Side-chain requirements of an antibody interface on an Isosphaeraceae serine protease

The antibody covers a surface of strands and loops on a serine protease from Isosphaeraceae, where arginines and a lysine lie among nonpolar side chains and exposed backbone. The target sequence, which may be one domain of the protein, is: MRDRRGHYLGRYQRGQAVTLGVRVLGPDRLPAMPDSAPTARVYGDGGLVATYRLPIIDKGGQVGMFQRPVAIGLEYERGRYRVVYQYAVGAHAGMVIDTFEVIPGGDSGGAVISMYAYDRPEARYVVAQLSDGKLVQGRNPRL

The starting binder is an antibody Fv: VH: QVQLQESGPGLVKPSETLSLTCTVSGSSIRNIQWHWVRQPPGKGLEGLGVIDLFGDTEYNSALMSRVTISKDNSKSQVSLKMSSLTAADTAVYYCARISLTDGMDVWGQGTTVTVSS VL: DIQMTQSPSSLSASLGDRVTISCSASQGISNYLNWYQQKPDGTVKLLIYYTSNLESGVPSRFSGSGSGTDYTLTISSLQPEDIATYYCQQSLKDPFTFGGGTKLEIK

Co-folded model of the target and the binder:
């Protein structure tokens, strides 16, 4: 298994999206197609926040390039995050670590002041309005 | 080419533990993501969980306390265990794989499990 | 987990009809939406991945579209072999979750 320092992806507010991505390399350090799509695990201060697959969305794309935009929802508290990418090319296992930061929403409030469910008030996921007027999607905090 | 075959007991008593095996031929299972999916009679498909190429698992949140997925790369087998069975766990159980896309591109035939006294 | 809702739950149409099946997610899923066909014998087959890409061997009469929370499967001209139940499935987050299914029958 090879651990490689990744990139700082930047600072993000709730409601924005971060692009998670990795270029898969074979044992010769050249771009290669893995046996299956890489996984990306996002860790914050409290541990694992989410697990994503980075599938090919167009089979004719660039060799070894895997990426997807991911929304920063209510499950993301302010702070620093690590993204651990893992993949395999035959017997070769690869690992890459990127970082990013979630920052408050541009005013001191950032607090949820209203919530909207898609179809029903008991929905697991809602759209929330922050005190600065921004809309974010995330888990229903009442559940 | 790649074939998946589920196997297991068929009939199980309430409160017992279900143990199912998905046997894979035509491919190594080592670097592939494997899913279990069930379908109660007359109802839709329900994902149970996944085991990835590194052996890490994610489970359906409604069932996570009762479900364990594991694999044995040397035997080309992916296994499902589910404890504390009730009649509601009566279903056809499928295994499925995911490779480069997000789609479950190969499915097993399914095995019927009945939970009854 | 992300909840998926399909409509209609069942549908009856004539051969040659255009058929449309809808799927909605409890949150935006960024086009990470797949469609499956389950034949009456229980056989399940991937039709479409990432909203609109046809899996190999799937007839061109099948198409998918959508964005955000709302997605659609369309069969442009219904054929006898299309008798099946169709499922959408989100693939944004583990665990992957399915819609309730749409049973398609031919009049």
């Amino acid at each position: 298994m090879r651990d490689r320092r990744g990139h700082y992806l930047g600072r993000y507010q709730r409601g924005q999206a971060v692009t998670l991505g990795v270029r898969v390399l074979g044992p010769d350090r050249l771009p290669a197609m893995p046996d299956s799509a890489p996984t990306a695990r996002v860790y914050g201060d409290g541990g694992l926040v989410a697990t994503y697959r980075l599938p090919i969305i167009d089979k004719g794309g660039q060799v070894g390039m895997f990426q997807r935009p991911v929304a920063i929802g209510l499950e993301y508290e302010r702070g620093r995050y690590r993204v651990v990418y893992q993949y395999a090319v035959g017997a070769h296992a690869g690992m890459v670590i990127d970082t990013f930061e979630v920052i408050p929403g541009g005013d001191s409030g950032g607090a949820v002041i209203s919530m909207y469910a898609y179809d029903r008030p008991e929905a697991r996921y809602v759209v929330a309005q922050l005190s600065d007027g921004k809309l974010v999607q995330g888990r229903n905090p009442r559940l | 080419q790649v074939q998946l075959q589920e196997s297991g007991p068929g009939l199980v008593k309430p409160s017992e533990t279900l143990s199912l095996t998905c046997t894979v031929s035509g491919s190594s299972i080592r670097n592939i993501q494997w899913h279990w999916v069930r379908q109660p009679p007359g109802k839709g498909l329900e994902g149970l969980g996944v085991i990835d190429l590194f052996g890490d698992t994610e489970y359906n949140s409604a069932l996570m306390s009762r479900v364990t997925i594991s694999k044995d790369n040397s035997k080309s087998q992916v296994s499902l265990k589910m404890s504390s069975l009730t009649a509601a766990d009566t279903a056809v159980y499928y295994c499925a794989r995911i490779s480069l896309t997000d789609g479950m591109d190969v499915w097993g035939q399914g095995t019927t499990v009945t939970v009854s006294s | 987990d992300i909840q998926m809702t399909q409509s209609p739950s069942s549908l009856s149409a004539s051969l040659g009809d255009r058929v449309t099946i809808s799927c909605s997610a409890s949150q935006g899923i960024s086009n990470y939406l797949n469609w499956y066909q389950q034949k009456p014998d229980g056989t399940v087959k991937l039709l479409i991945y990432y909203t609109s890409n046809l899996e190999s061997g799937v007839p061109s009469r099948f198409s998918g579209s959508g964005s955000g929370t709302d997605y659609t499967l369309t069969i442009s001209s219904l054929q006898p072999e299309d008798i099946a139940t169709y499922y959408c499935q989100q693939s944004l987050k583990d665990p992957f979750t399915f819609g309730g299914g749409t049973k398609l029958e031919i009049k």

Residues are numbered sequentially along each chain, not by an antibody convention. All structures and changes in binding described here are computed, and none is measured. Each mutant is compared with the parent, meaning the best design up to that point.

The first mutant changes heavy-chain Leu100 to Asp in CDR-H3. The leucine rests against Met33, Pro34, Ser36, Ile56 and Phe66 of the target and shares a backbone hydrogen bond with Ile56. By the model, the mutant is far less likely to bind. It has no reliable placement, but a carboxylate would probably pay heavily for shedding water in this largely nonpolar site.

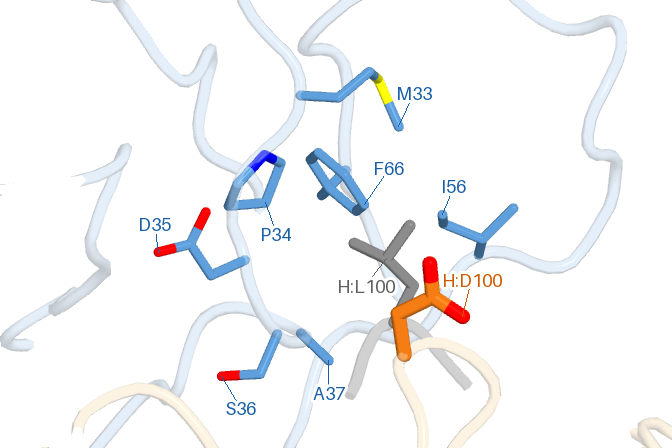
Heavy-chain Leu100 to Asp near target Met33, Pro34, Ile56 and Phe66, with the old side chain gray, the new one orange and the target's residues blue. Only one of the repeated predictions is pictured each time, with dashes for its possible hydrogen bonds; the description keeps to bonds found in a majority of the models.

Heavy-chain Asp102 to Glu lengthens a CDR-H3 residue that forms a salt bridge with the target's Arg53 and lies against Pro55. The predicted chance of binding falls sharply, and the complex becomes uncertain. Since the charge is preserved, the extra methylene may carry the carboxylate out of position or crowd its neighbours.

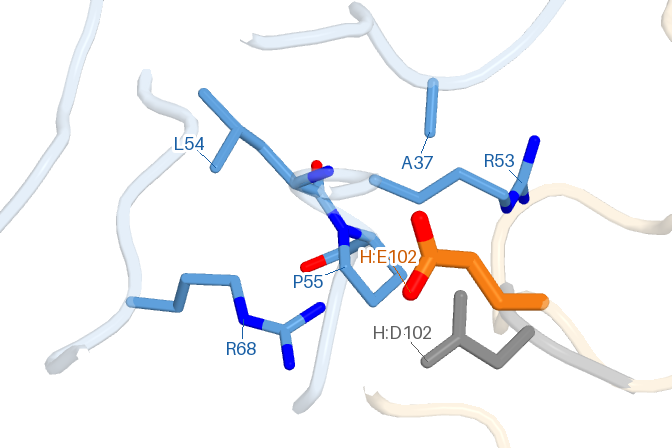
Heavy-chain Asp102 to Glu, laid onto the parent's pose, with target Arg53 and Pro55.

In CDR-L2, light-chain Tyr50 lies against Ile57 of the target. Changing Tyr50 to Trp gives a mutant that the model finds less likely to bind. No dependable pose emerges. Aromatic character alone seems insufficient, and the site may suit the size and shape of tyrosine in particular.

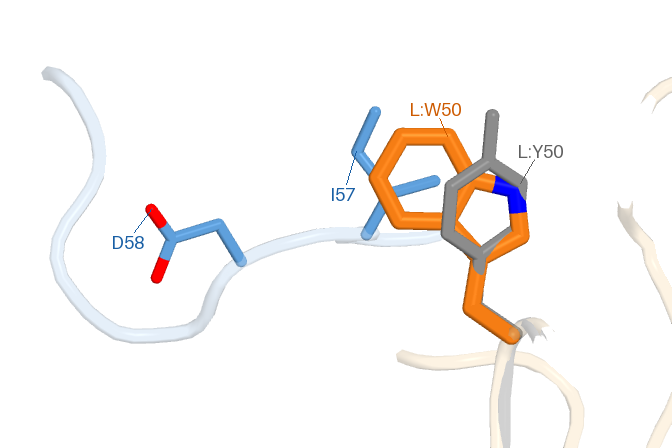
Light-chain Tyr50 to Trp, laid onto the parent's pose, with target Ile57 and Asp58.

Heavy-chain Leu100 to Tyr returns to the residue nestled among the target's Met33, Pro34, Ile56 and Phe66. This mutant is less likely to bind in the model, though the drop is smaller than with aspartate. Its position on the target is unresolved. The ring plausibly keeps some nonpolar character while fitting a space suited to leucine poorly.

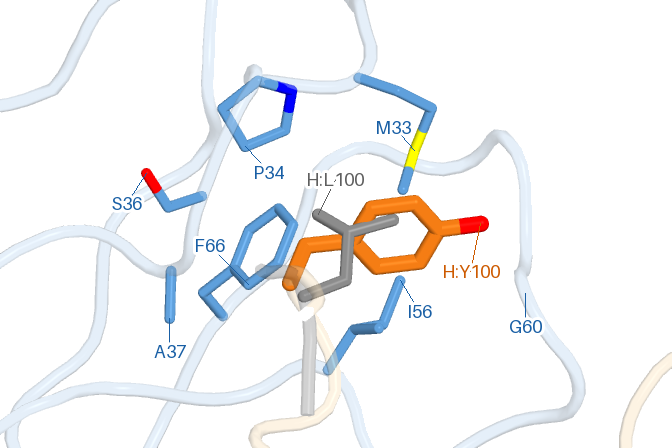
Heavy-chain Leu100 to Tyr, with target Met33, Pro34, Ile56 and Phe66.

The adjacent substitution, heavy-chain Ser99 to Phe, replaces a residue whose backbone hydrogen-bonds to that of the target's Ala37. Binding becomes much less likely, according to the model, which cannot place the antibody with assurance. Phenylalanine could make the same backbone bond in principle, so its bulk may obstruct the close approach or distort the loop.

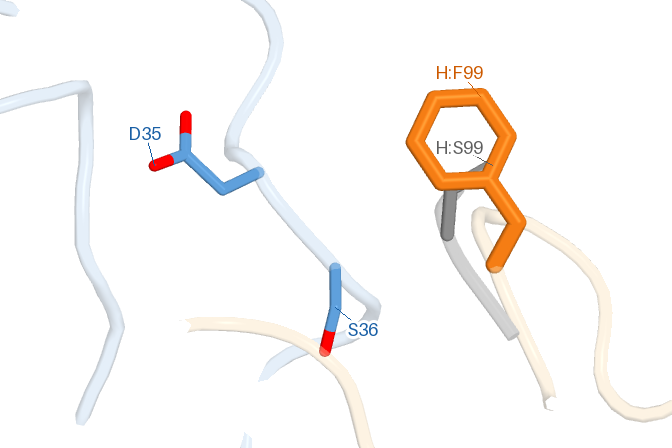
Heavy-chain Ser99 to Phe, with target Asp35 and Ser36.

Heavy-chain Asp102 to Leu puts a hydrocarbon side chain of similar branching beside the target's Arg53 and Pro55. The model judges the mutant far less likely to bind and gives no trustworthy complex. Leucine cannot pair with the arginine, and any contact with the proline presumably fails to compensate.

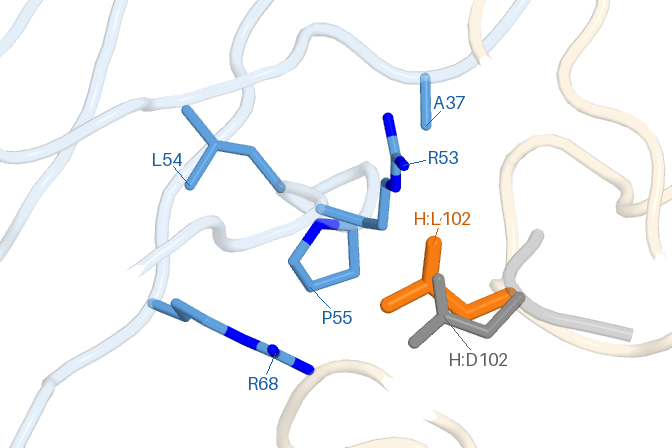
Heavy-chain Asp102 to Leu, with target Arg53 and Pro55.

Light-chain Tyr49 to Arg alters a framework residue that leans on the target's Lys59. The mutant is predicted to be about as likely to bind as the parent. The arginine only grazes target Ile56, while heavy-chain Gln33 gains a hydrogen bond to the backbone of target Ala37. The tyrosine's contact may contribute little, or the changes may offset each other. The substitution is not retained.

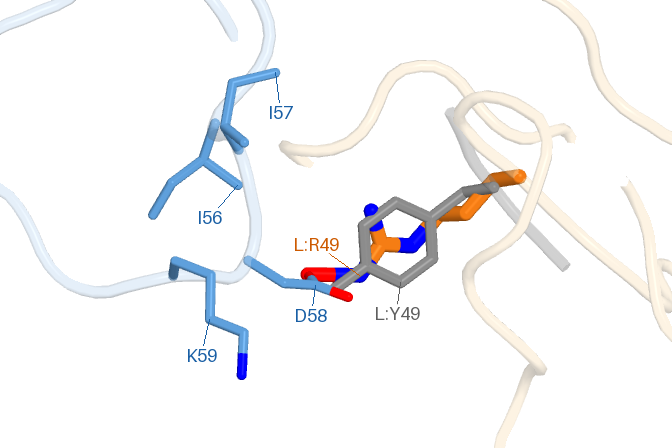
Light-chain Tyr49 to Arg, with target Ile56 and Lys59.

Heavy-chain Asp102 to Phe exchanges the acidic partner of the target's Arg53 for an aromatic ring. Modelled binding is far less likely, with no well-defined pose. Although a ring can stack against arginine or proline, the results with glutamate, leucine and phenylalanine together suggest that this position needs both negative charge and short reach.

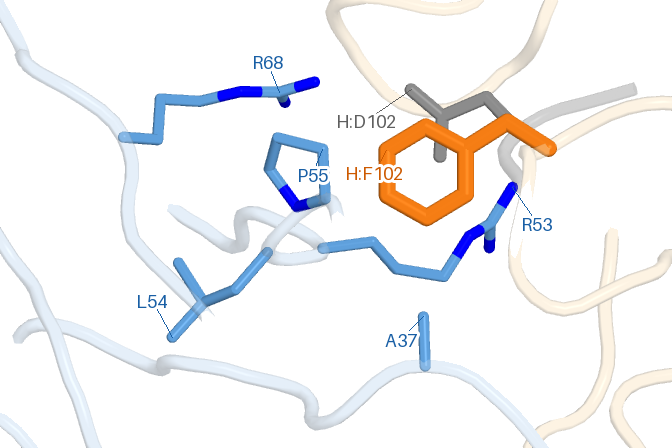
Heavy-chain Asp102 to Phe, with target Arg53 and Pro55.

Heavy-chain Thr101 to Ser removes a methyl group from a CDR-H3 residue that only brushes the target's Arg53, Pro55, Ile56 and Lys59. By the model, this mutant is more likely to bind, and it becomes the parent. The backbone of Ser101 hydrogen-bonds to target Arg53, and the antibody shifts. Heavy-chain Leu53 now meets that arginine, and heavy-chain Phe54 reaches target Thr51 and Tyr52, while heavy-chain Asn31 loses its contacts with target Asp35 and Ser36. Because the new bond uses backbone, the benefit probably comes from letting the loop settle differently once the branched side chain is gone.

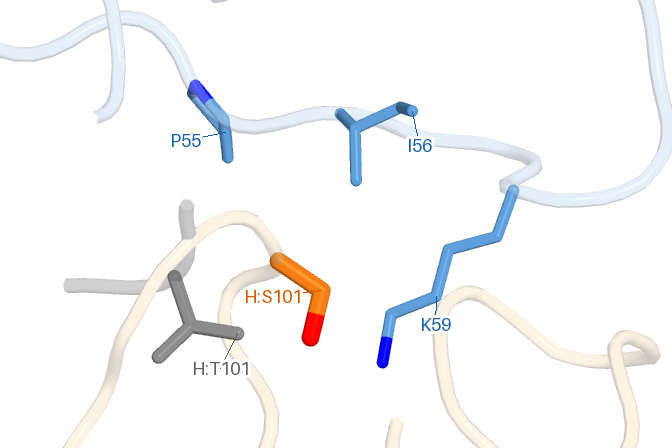
Heavy-chain Thr101 to Ser, with target Pro55, Ile56 and Lys59.

On this parent, light-chain Tyr50 to Glu replaces the ring that still touches the target's Ile57. The model makes binding far less likely and leaves the arrangement of the partners in doubt. Glutamate offers the isoleucine little nonpolar surface, and the nearby target Asp58 may repel it.

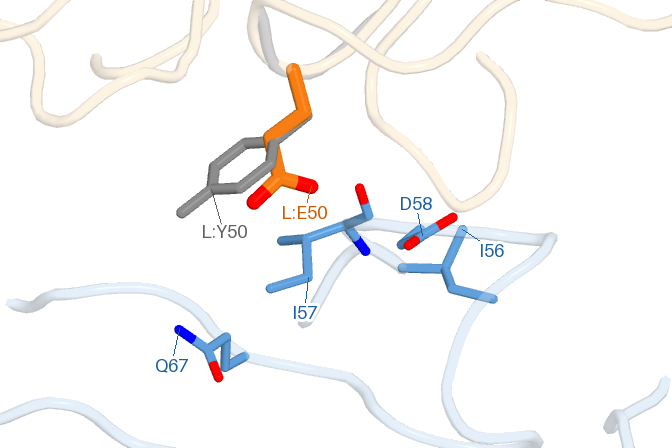
Light-chain Tyr50 to Glu, laid onto the parent's pose, with target Ile57 and Asp58.

Light-chain Tyr32 to Arg falls in CDR-L1. In the current parent, the tyrosine contacts the target's Ile57 and Pro69 and hydrogen-bonds to the backbone of Gln67. The mutant is much less likely to bind, by the model, and no convincing pose is found. The substitution probably sacrifices the ring's fit while bringing positive charge close to target Arg68.

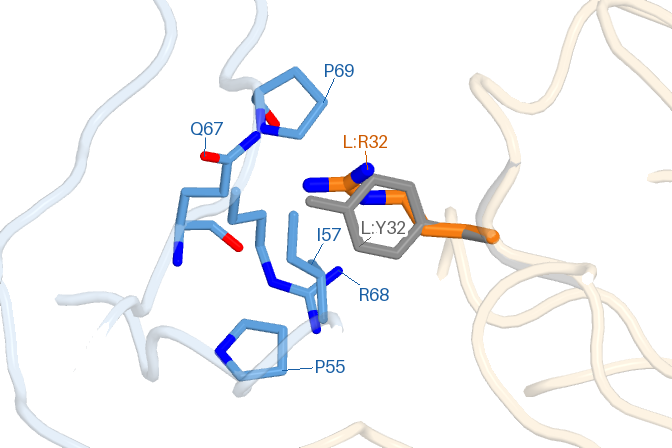
Light-chain Tyr32 to Arg, laid onto the parent's pose, with target Ile57, Gln67, Arg68 and Pro69.

Heavy-chain Gln33 to His changes a CDR-H1 residue that hydrogen-bonds to the target's Arg53. Binding is predicted to be more likely, and the substitution joins Ser101 in the parent. The histidine lies against target Ser36 and Arg53 and hydrogen-bonds to Ser36 and the backbone of Ala37. The pose moves again: heavy-chain Asn31 recovers its contacts with target Asp35 and Ser36, while heavy-chain Leu53 leaves target Arg53 and heavy-chain Phe54 leaves target Thr39 and Thr51. A compact polar ring may suit this spot because it can bond to the loop while presenting a flat surface to the arginine.

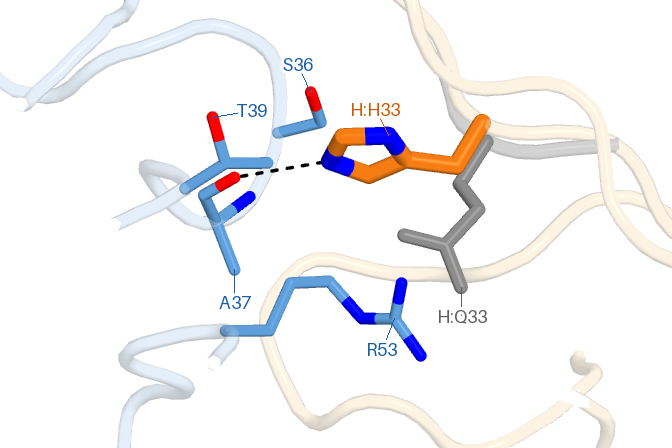
Heavy-chain Gln33 to His, with the old binder laid onto the new pose and target Ser36, Ala37 and Arg53 drawn.

Light-chain Tyr50 to Lys places a positive charge where the ring meets the target's Ile57. For this mutant the model rates binding as far less likely, without settling on a pose. Since either charge fares badly, repulsion from target Asp58 cannot be the general explanation. Loss of the ring's fit against Ile57 is more plausible and agrees with the milder penalty for tryptophan.

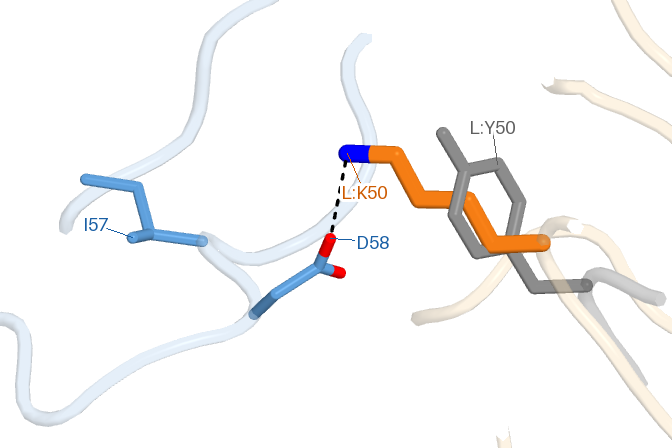
Light-chain Tyr50 to Lys, with target Ile57 and Asp58.

Heavy-chain Asp52 to Tyr replaces a CDR-H2 residue that forms a salt bridge with the target's Arg41. The resulting mutant is more likely to bind, by the model, and is kept. The tyrosine settles against target Thr51 and Arg53, and light-chain Gly28 gains a backbone hydrogen bond to target Gln137. Heavy-chain Asp56 still pairs with Arg41, which may make Asp52 expendable and allow the broader contact of a ring to outweigh the lost charge.

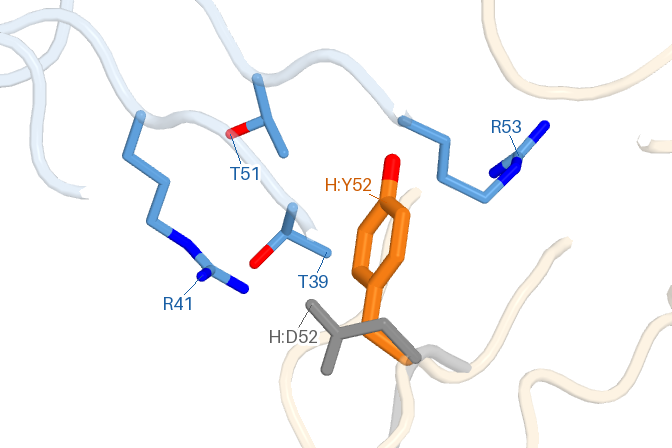
Heavy-chain Asp52 to Tyr, with the old binder laid onto the new pose and target Arg41, Thr51 and Arg53 drawn.

The best design thus carries three heavy-chain substitutions: Thr101 to Ser, Gln33 to His and Asp52 to Tyr. It has a confidently modelled interface and is predicted to be far more likely to bind than the starting antibody. Its sequence is: VH: QVQLQESGPGLVKPSETLSLTCTVSGSSIRNIHWHWVRQPPGKGLEGLGVIYLFGDTEYNSALMSRVTISKDNSKSQVSLKMSSLTAADTAVYYCARISLSDGMDVWGQGTTVTVSS VL: DIQMTQSPSSLSASLGDRVTISCSASQGISNYLNWYQQKPDGTVKLLIYYTSNLESGVPSRFSGSGSGTDYTLTISSLQPEDIATYYCQQSLKDPFTFGGGTKLEIK

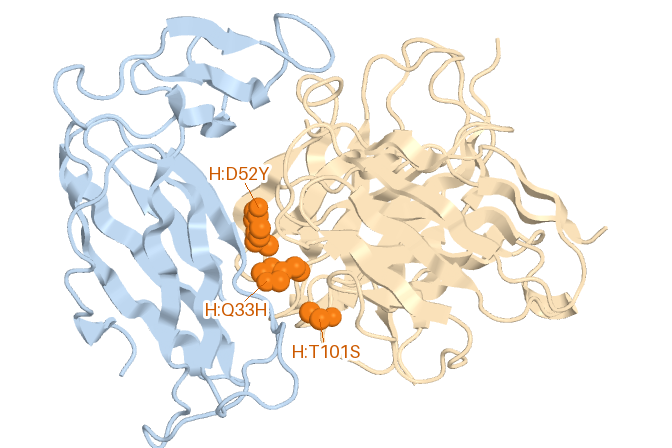
The final complex, with the target pale blue, the binder pale orange and the side chains that differ from the start as orange spheres.

The predictions favor a binder organized around the target's Arg53. In the final model, heavy-chain Asp102 and light-chain Asp94 supply negative charge to it, while heavy-chain His33 and Tyr52 and light-chain Phe96 surround it with rings. Among the residues tried, heavy-chain position 102 prefers the short acid, 100 prefers leucine against target Pro34 and Phe66, and 99 and 101 prefer a small serine. Light-chain positions 32 and 50 favor tyrosine near target Arg68 and Ile57, whereas light-chain position 49 tolerates arginine. Heavy-chain Phe54 and the salt bridges of heavy-chain Asp56 and Glu58 extend the interface, although no mutant tests their importance.

The predictions disfavor added bulk in CDR-H3, charge at heavy-chain position 100 or light-chain position 50, and arginine at light-chain position 32. A salt bridge need not always be preserved: where another acid serves the same target arginine, a well-placed aromatic ring can be the better predicted choice.